# Designing a minibinder against a small secreted protein

The site on this small secreted protein poses a mixed chemical problem. An exposed strand edge offers backbone hydrogen bonds, an aromatic side chain and its neighbors offer nonpolar surface, and charges of both signs lie around them. A 64-residue minibinder has to suit all three while holding its own fold.

Target sequence: MLPSTLTLLSLALSAVAQLSNLTTPNLNLTALSARDGESTLECWQLANPFQQTTESGITGSLQLSLGELANASYSVVPARFDGGFHHAPAFQYVLFISGLVHISLYKGKDEAWIQGGKYGLIIAADTADRTTHGHLTRYPSAADTVAVSLPIKDRDGFKYSVLHQGPCTEDEVVGL

Starting binder: MARRGFLFDLEDLSEEDFEAIIEEMIETAEKNEDDELVEELREVLKEGKGKHFLFFKRFYKSKY

All structures and binding effects here are computed, and none has been measured.

The starting binder pairs its strand with target Glu111, Trp113 and Gln115, and lays its first helix across target Leu100, His102 and Arg138. Each step mutates the incumbent, the best design so far, and is compared with it. Residues belong to the binder unless marked as the target's.

## 1. Arg4Val/Phe8Met

On the strand, Arg4 forms a salt bridge with target Glu111, and Phe8 packs against target Trp113 and Gln115. Honestly, the Arg4Val/Phe8Met mutant looks like a wash in the prediction, so the incumbent stays.

Val4 still touches target Glu111, and Met8 covers the same residues as the ring. The salt bridge and some helix contacts disappear, which suggests that they are dispensable here.

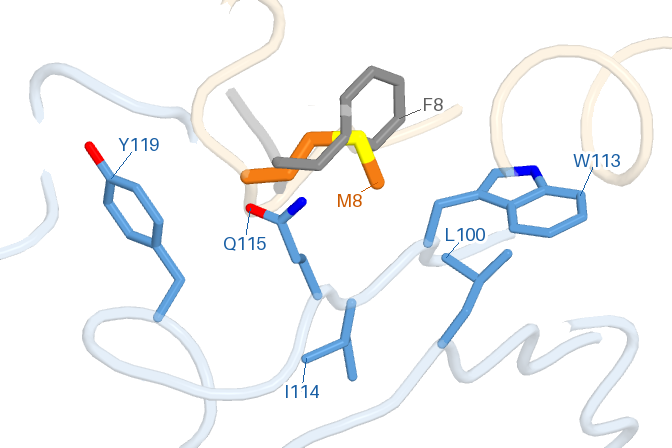
Phe8Met beside target Trp113 and Gln115, with the old side chain gray, the new one orange and target residues blue. Each close-up shows one of several predicted models, with close polar atoms joined by dashes; the text goes by what most predictions agree on, which may be fewer bonds.

## 2. Arg3Gln/Met25Leu

Arg3, on the strand, makes a salt bridge to target Asp110 and lies against target Gln165 and Gly166. Met25, in the first helix, touches target Trp113. Under Arg3Gln/Met25Leu, predicted binding is worse.

Leu25 keeps its contact. Gln3 retains the backbone hydrogen bonds but gives up the salt bridge and target Gln165, making it the likelier source of the loss.

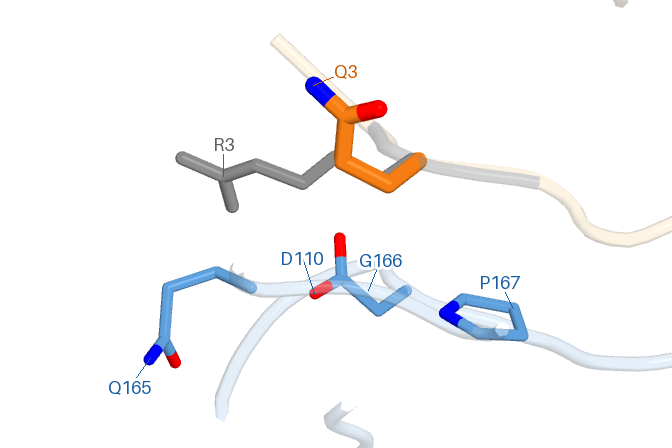
Arg3Gln with target Asp110, Gln165 and Gly166.

## 3. Ala2Val/Leu13Asn/Asp17Glu/Tyr60Leu

Ala2 touches target Lys109, while Leu13 and Tyr60 only graze target Gln115 and Glu170, respectively. Helical Asp17 hydrogen-bonds to target Ser141 and the backbone of target Ala142. Once these four mutations are in the sequence, expected affinity is far lower.

No reliable pose emerges. A longer Glu17 may overshoot its partners, or Asn13 may weaken the binder's core, but the cause is unresolved.

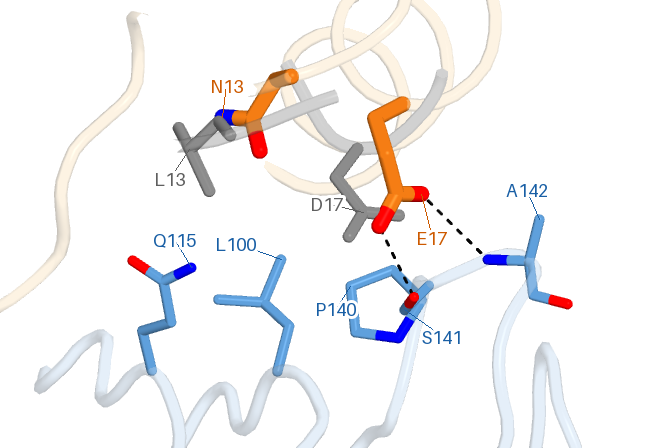
Asp17Glu and Leu13Asn near target Gln115, Ser141 and Ala142.

## 4. Ala2Tyr/Gly5Tyr

Ala2 rests on target Lys109, and Gly5 pairs its backbone with target Glu111 and Trp113. The Ala2Tyr/Gly5Tyr variant is predicted to bind far less avidly than the incumbent.

Tyr2 finds no stable contact, Tyr5 hardly reaches the target strand, and Arg3 also loses its pairing with target Glu111. A ring at position 5 probably prevents the close approach that glycine allows.

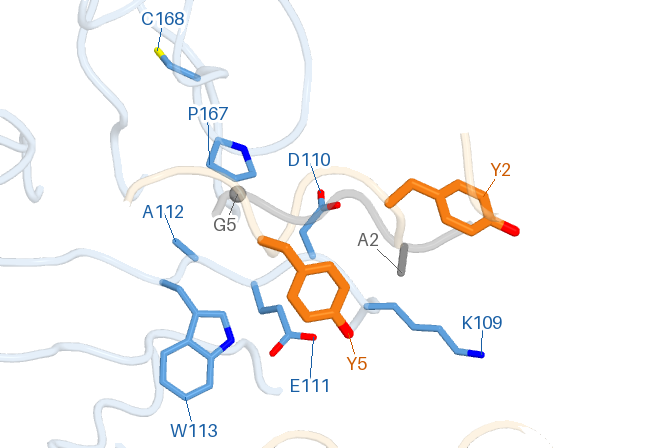
Gly5Tyr and Ala2Tyr beside target residues Lys109 through Trp113.

## 5. Arg3Met/Phe8Asn/Glu27Asp

Arg3 engages target Asp110, Phe8 covers target Trp113 and Gln115, and helical Glu27 pairs with target Arg138. Honestly, the modelled Arg3Met/Phe8Asn/Glu27Asp mutant looks like a large step backward.

The binder shifts, and Gly5 and Leu7 lose backbone bonds to the target strand. Met3 moves onto target Trp113, Asn8 hydrogen-bonds to target Gln115, and Asp27 keeps the salt bridge. Changing both ends of the strand plausibly loosens its register.

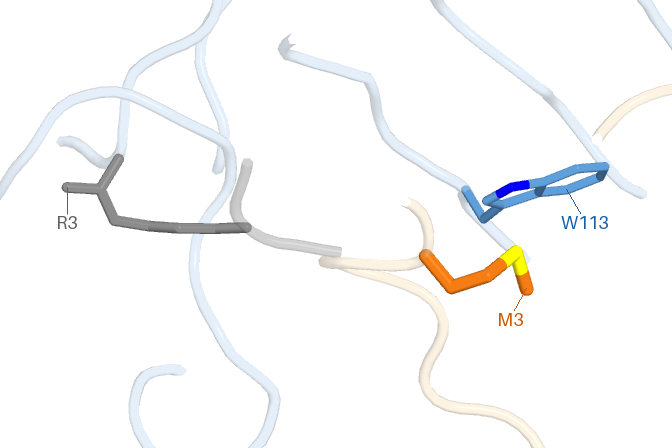
Arg3Met and target Trp113, with the old binder laid onto the new pose.

## 6. Glu23Lys/Asn32His

Both positions lie in the first helix, where Glu23 has no stable target contact and Asn32 brushes target Lys109. Under Glu23Lys/Asn32His, computed binding is better, and this becomes the incumbent.

His32 packs against target Lys109, Thr28 gains a hydrogen bond to target Glu111, and Arg4 reaches target Trp113, although Asp17 leaves target Leu100. The imidazole may seat the helix end more firmly. Lys23 stays off the target but could help by offsetting the helix's many acids.

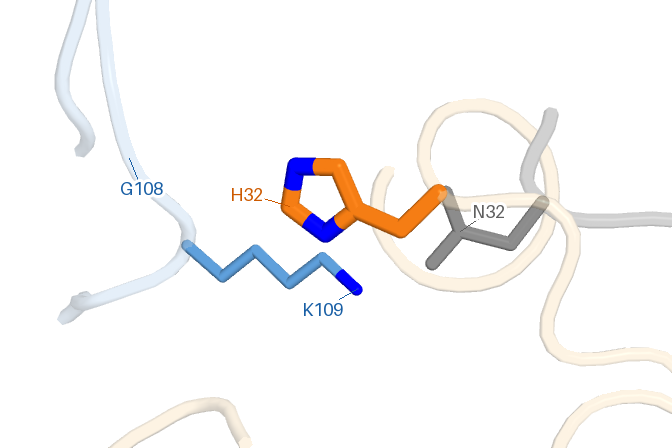
Asn32His beside target Gly108 and Lys109.

## 7. Gly5Trp/Phe8Leu/Asp12Gly/His32Phe

Gly5 pairs with the target strand, Phe8 covers target Trp113 and Gln115, Asp12 grazes target Gln115, and His32 meets target Lys109. Once these four mutations are in, predicted affinity is much lower.

The complex cannot be placed with confidence. Crowding by Trp5 would agree with step 4, though the other mutations may contribute.

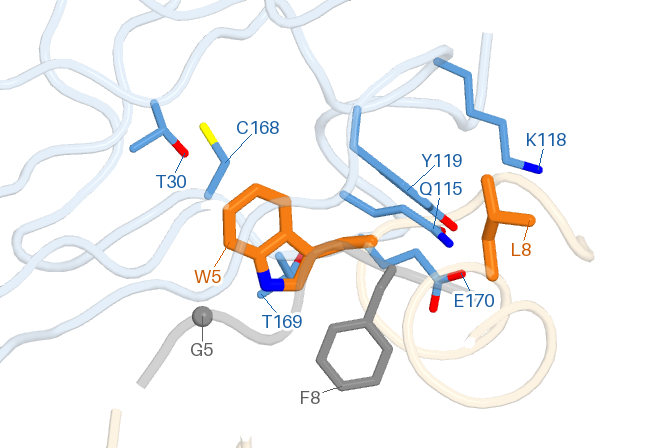
Phe8Leu and Gly5Trp near target Gln115, Tyr119 and Cys168, with the variant laid onto the earlier design's pose.

## 8. Leu7Val/Phe8Arg

Leu7 bonds through its backbone to target Trp113 and Gln115 and packs against target Ile114, Tyr119 and Thr169. Phe8 covers target Trp113 and Gln115. The Leu7Val/Phe8Arg variant is expected to bind much less avidly than the incumbent.

The pose moves, Val7 loses the strand pairing, and Arg8 keeps only target Gln115. Asp9 also loses its bonds to target Lys118 and Tyr119. Shortening one hydrophobic anchor while charging its neighbor probably unseats this end of the strand.

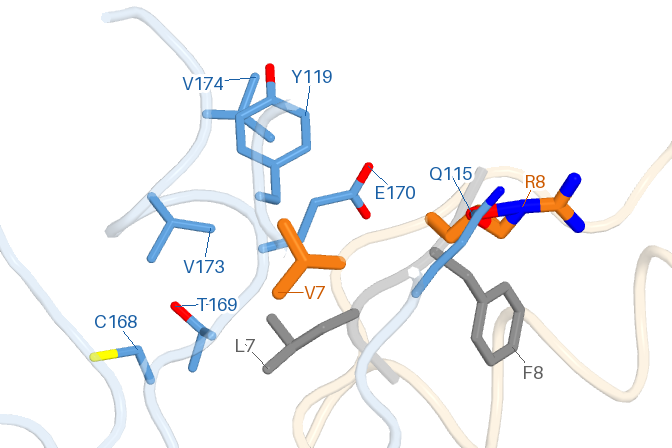
Leu7Val and Phe8Arg near target Gln115, Tyr119 and Glu170.

## 9. Leu7Lys/Phe8Leu/Asp12Asn/Tyr60Met

Leu7 and Phe8 flank the paired strand, against target Ile114 and Trp113, while Asp12 and Tyr60 skim target Gln115 and Glu170. Honestly, this quadruple mutant looks like a major setback in the model.

Lys7 gains a salt bridge to target Glu170 but abandons target Ile114 and the backbone pairing, and Asp9 again loses its bonds. Leu8 keeps only target Trp113, and Asn12 and Met60 make no lasting contact. The new ion pair seems a poor exchange for a seated strand.

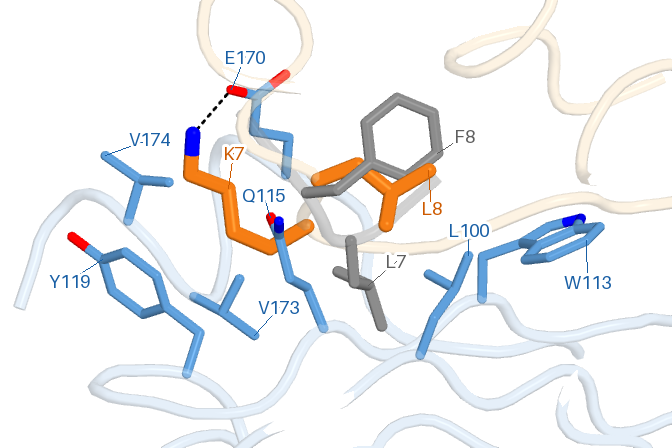
Leu7Lys and Phe8Leu with target Trp113, Tyr119 and Glu170.

## 10. Arg3Lys/Glu24Ile/Lys63Asn

Arg3 pairs with target Asp110. Helical Glu24 hydrogen-bonds to target His102 and forms a salt bridge with target Arg138, while Lys63 has no steady partner. Under Arg3Lys/Glu24Ile/Lys63Asn, predicted binding is far worse.

Lys3 keeps the charge yet misses the salt bridge, Ile24 replaces polar bonds with packing, and Asn63 remains free. Leu7 also slips off target Ile114. The shapes of the guanidinium and carboxylate may both matter, but their effects cannot be separated.

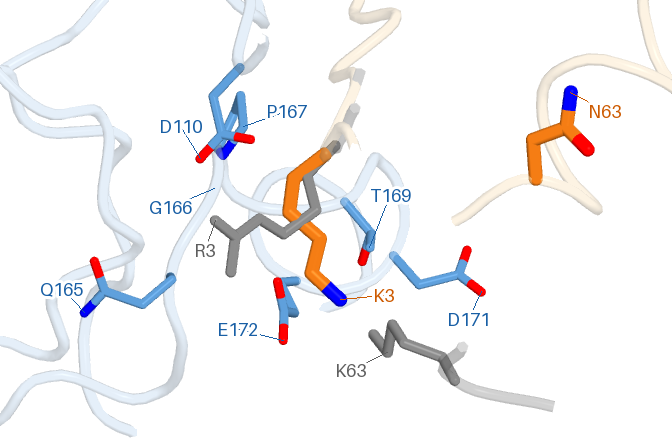
Arg3Lys and Lys63Asn with target Asp110, Gln165 and Asp171.

## 11. Leu10Val/Asp34Glu/Tyr60Gln

Loop residues Leu10 and Asp34 have no stable target contacts, and Tyr60, in the third helix, grazes target Glu170. Once Leu10Val/Asp34Glu/Tyr60Gln is in the sequence, expected affinity is higher, and the variant takes over as incumbent.

Val10 and Glu34 stay off the target, and Gln60 lightly touches target Thr169 and Glu170. Lys57 gains a salt bridge to target Glu170, and Glu24 reaches target Trp113. Removing the ring may let the third helix settle closer, though none of the mutations is tested alone.

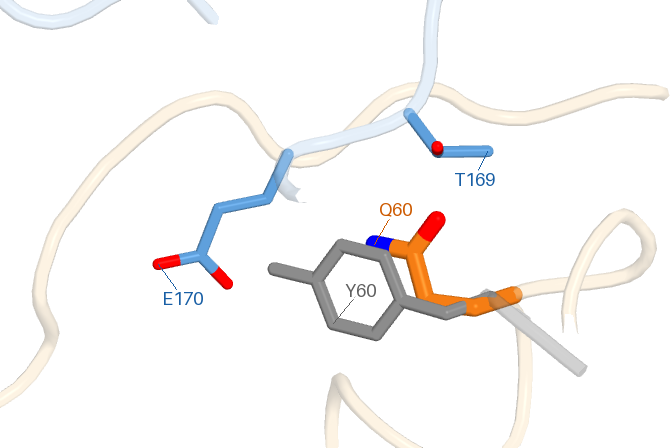
Tyr60Gln beside target Thr169 and Glu170.

## 12. Leu13Pro/Met25Ala/Glu27Arg/His32Phe

Leu13 skims target Gln115. Along the first helix, Met25, Glu27 and His32 meet target Trp113, Arg138 and Lys109, respectively. This variant is predicted to bind far less avidly than the incumbent.

No dependable pose is found. Arg27 would face a like charge, Ala25 would remove nonpolar bulk, and Pro13 could distort the loop, so several causes are plausible.

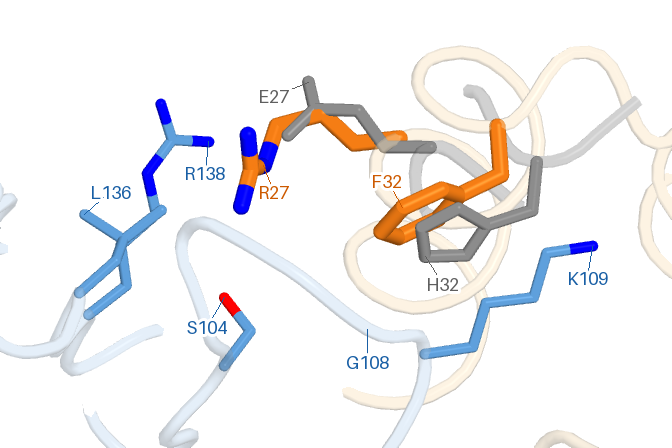
His32Phe and Glu27Arg near target Lys109 and Arg138.

## 13. Arg3Tyr/Leu7Tyr/Glu27Arg/Lys63Arg

Arg3 and Glu27 make salt bridges to target Asp110 and Arg138, Leu7 packs on target Ile114 and Tyr119, and Lys63 is free. Honestly, the computed result for this mutant looks like a large step backward.

Both tyrosines preserve backbone pairing, and Tyr7 adds hydrogen bonds to target Thr30 and Cys168. Arg63 stays free. However, both salt bridges are gone, Arg27 sits against target Arg138, and Thr28 leaves target Glu111. The electrostatic cost probably outweighs the added contacts.

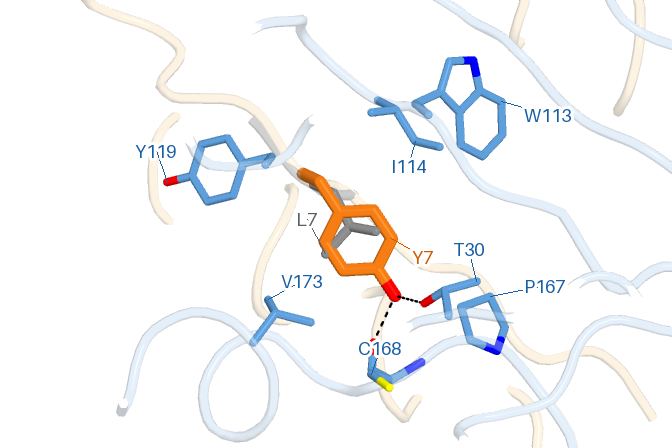
Leu7Tyr among target Thr30, Ile114, Tyr119 and Cys168.

## 14. Phe8Met/Asp12Asn/Glu15Lys

Phe8 covers target Trp113 and Gln115, Asp12 brushes target Gln115, and helical Glu15 has no steady partner. Under Phe8Met/Asp12Asn/Glu15Lys, modelled binding is worse.

Met8 keeps its contacts, Asn12 and Lys15 stay off the target, and Lys57 loses its salt bridge to target Glu170. Because Met8 is tolerated in step 1, the two lost acids are the stronger suspects, perhaps acting indirectly.

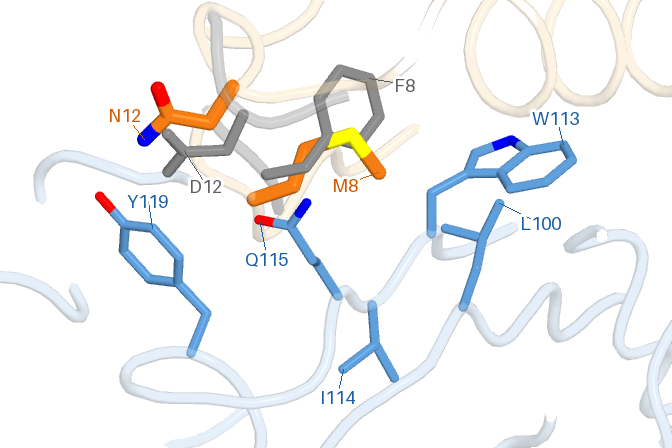
Phe8Met and Asp12Asn near target Trp113 and Gln115.

## 15. Arg4Val/Leu13Ile/Glu16Arg

Arg4 contacts target Glu111 and Trp113, Leu13 grazes target Gln115, and helical Glu16 forms a salt bridge with target Arg80. Once Arg4Val/Leu13Ile/Glu16Arg is in the sequence, predicted affinity is much lower.

Val4 keeps only packing on target Glu111, and Ile13 leans on target Gln115. Arg16 now faces target Arg80, and Glu24 loses its salt bridge to target Arg138. With Val4 tolerated in step 1, repulsion at position 16 is the likeliest explanation.

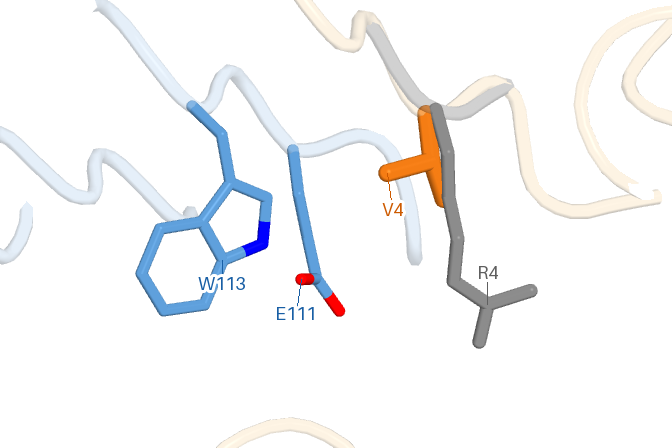
Arg4Val beside target Glu111 and Trp113.

## 16. Arg3Glu/Glu24Met/Ser62Ala

Arg3 pairs with target Asp110, Glu24 bonds to target His102 and Arg138, and Ser62 has no lasting contact. The Arg3Glu/Glu24Met/Ser62Ala variant is expected to bind less avidly than the incumbent.

Glu3 keeps the backbone bonds, Met24 only packs, and Ala62 stays free. The salt bridges from positions 3, 24 and 57 all vanish, which probably accounts for the decline. The contacts do not explain why it is milder than in step 10.

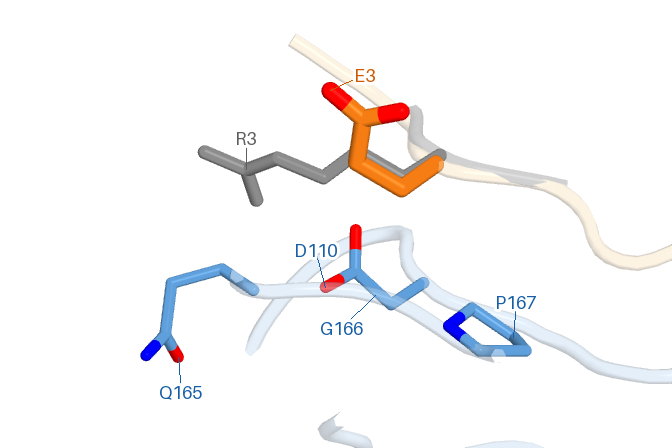
Arg3Glu with target Asp110, Gln165 and Gly166.

## 17. Met1Glu/Lys51Pro/His52Asn/Phe59Leu

Met1 brushes target Lys109 and Asp110. Loop residues Lys51 and His52 and helical Phe59 have no stable target contacts. Honestly, this mutant looks like an improvement in the prediction, and it becomes the incumbent.

Glu1 only skims target Asp110, and the others remain off the target, so contacts do not explain the gain. Pro51 and Asn52 might favor the turn before the third helix.

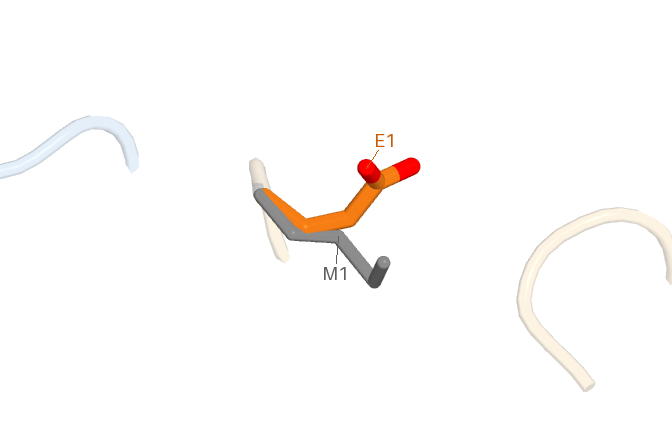
Met1Glu, with no target residue close enough to be drawn.

## 18. Arg3Ile/Arg4Tyr/Leu7Ser/Lys31Glu

Arg3 and Arg4 form salt bridges with target Asp110 and Glu111, Leu7 packs on target Ile114 and Tyr119, and helical Lys31 grazes target Leu105. Under these four mutations, predicted binding is worse.

Ile3 and Ser7 preserve backbone pairing, but both salt bridges go, Ser7 falls short of target Tyr119, and Glu31 finds no partner. Glu34 gains a salt bridge to target Lys109. The intact pairing may limit the damage from the lost side-chain contacts.

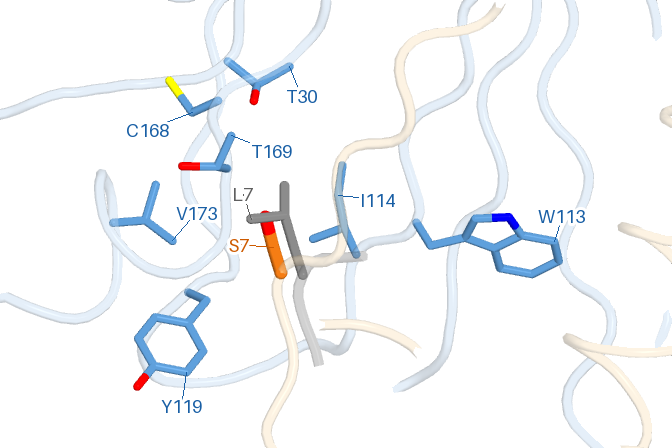
Leu7Ser near target Trp113, Ile114 and Tyr119.

## The best design and what the target favors

The best design comes from step 17 and also carries the mutations from steps 6 and 11. It is predicted to bind far better than the starting binder, with a confidently modelled interface.

Final binder: EARRGFLFDVEDLSEEDFEAIIKEMIETAEKHEEDELVEELREVLKEGKGPNFLFFKRLQKSKY

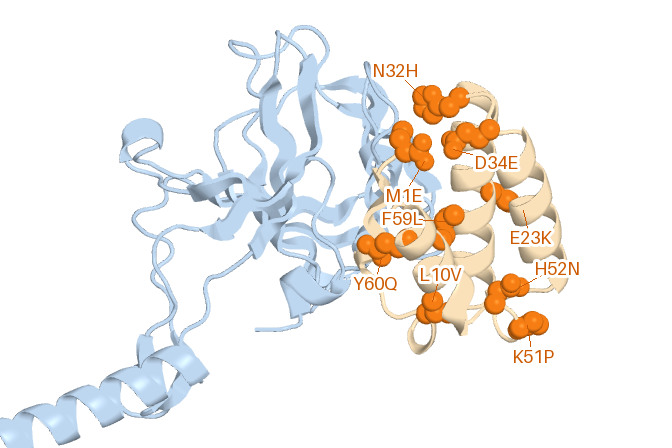
The final complex, with the target pale blue, the binder pale orange and side chains that differ from the start as orange spheres.

The predictions favor a strand paired with target Glu111, Trp113 and Gln115. It does best with arginine at position 3 for target Asp110, glycine at 5, leucine at 7 for target Ile114 and Tyr119, and a sizeable nonpolar residue at 8. Position 4 appears more forgiving. Phe6, Ile21 and Met25 also cover target Trp113, and Asp9 links to target Lys118 and Tyr119, though Phe6, Ile21 and Asp9 are never varied.

On the first helix, the predictions favor acids at 16, 24 and 27 facing target Arg80 and Arg138, with Asp17 bonding to target Ser141. The gains all come from mutations at or beyond the rim, and some bring His32 against target Lys109 and Lys57 against target Glu170.

The changes to avoid are rings at position 5, short or charged residues at 7, polar residues at 8, replacement of Arg3, and positive charge at 16 or 27. Every step combines mutations, so these preferences remain inferences.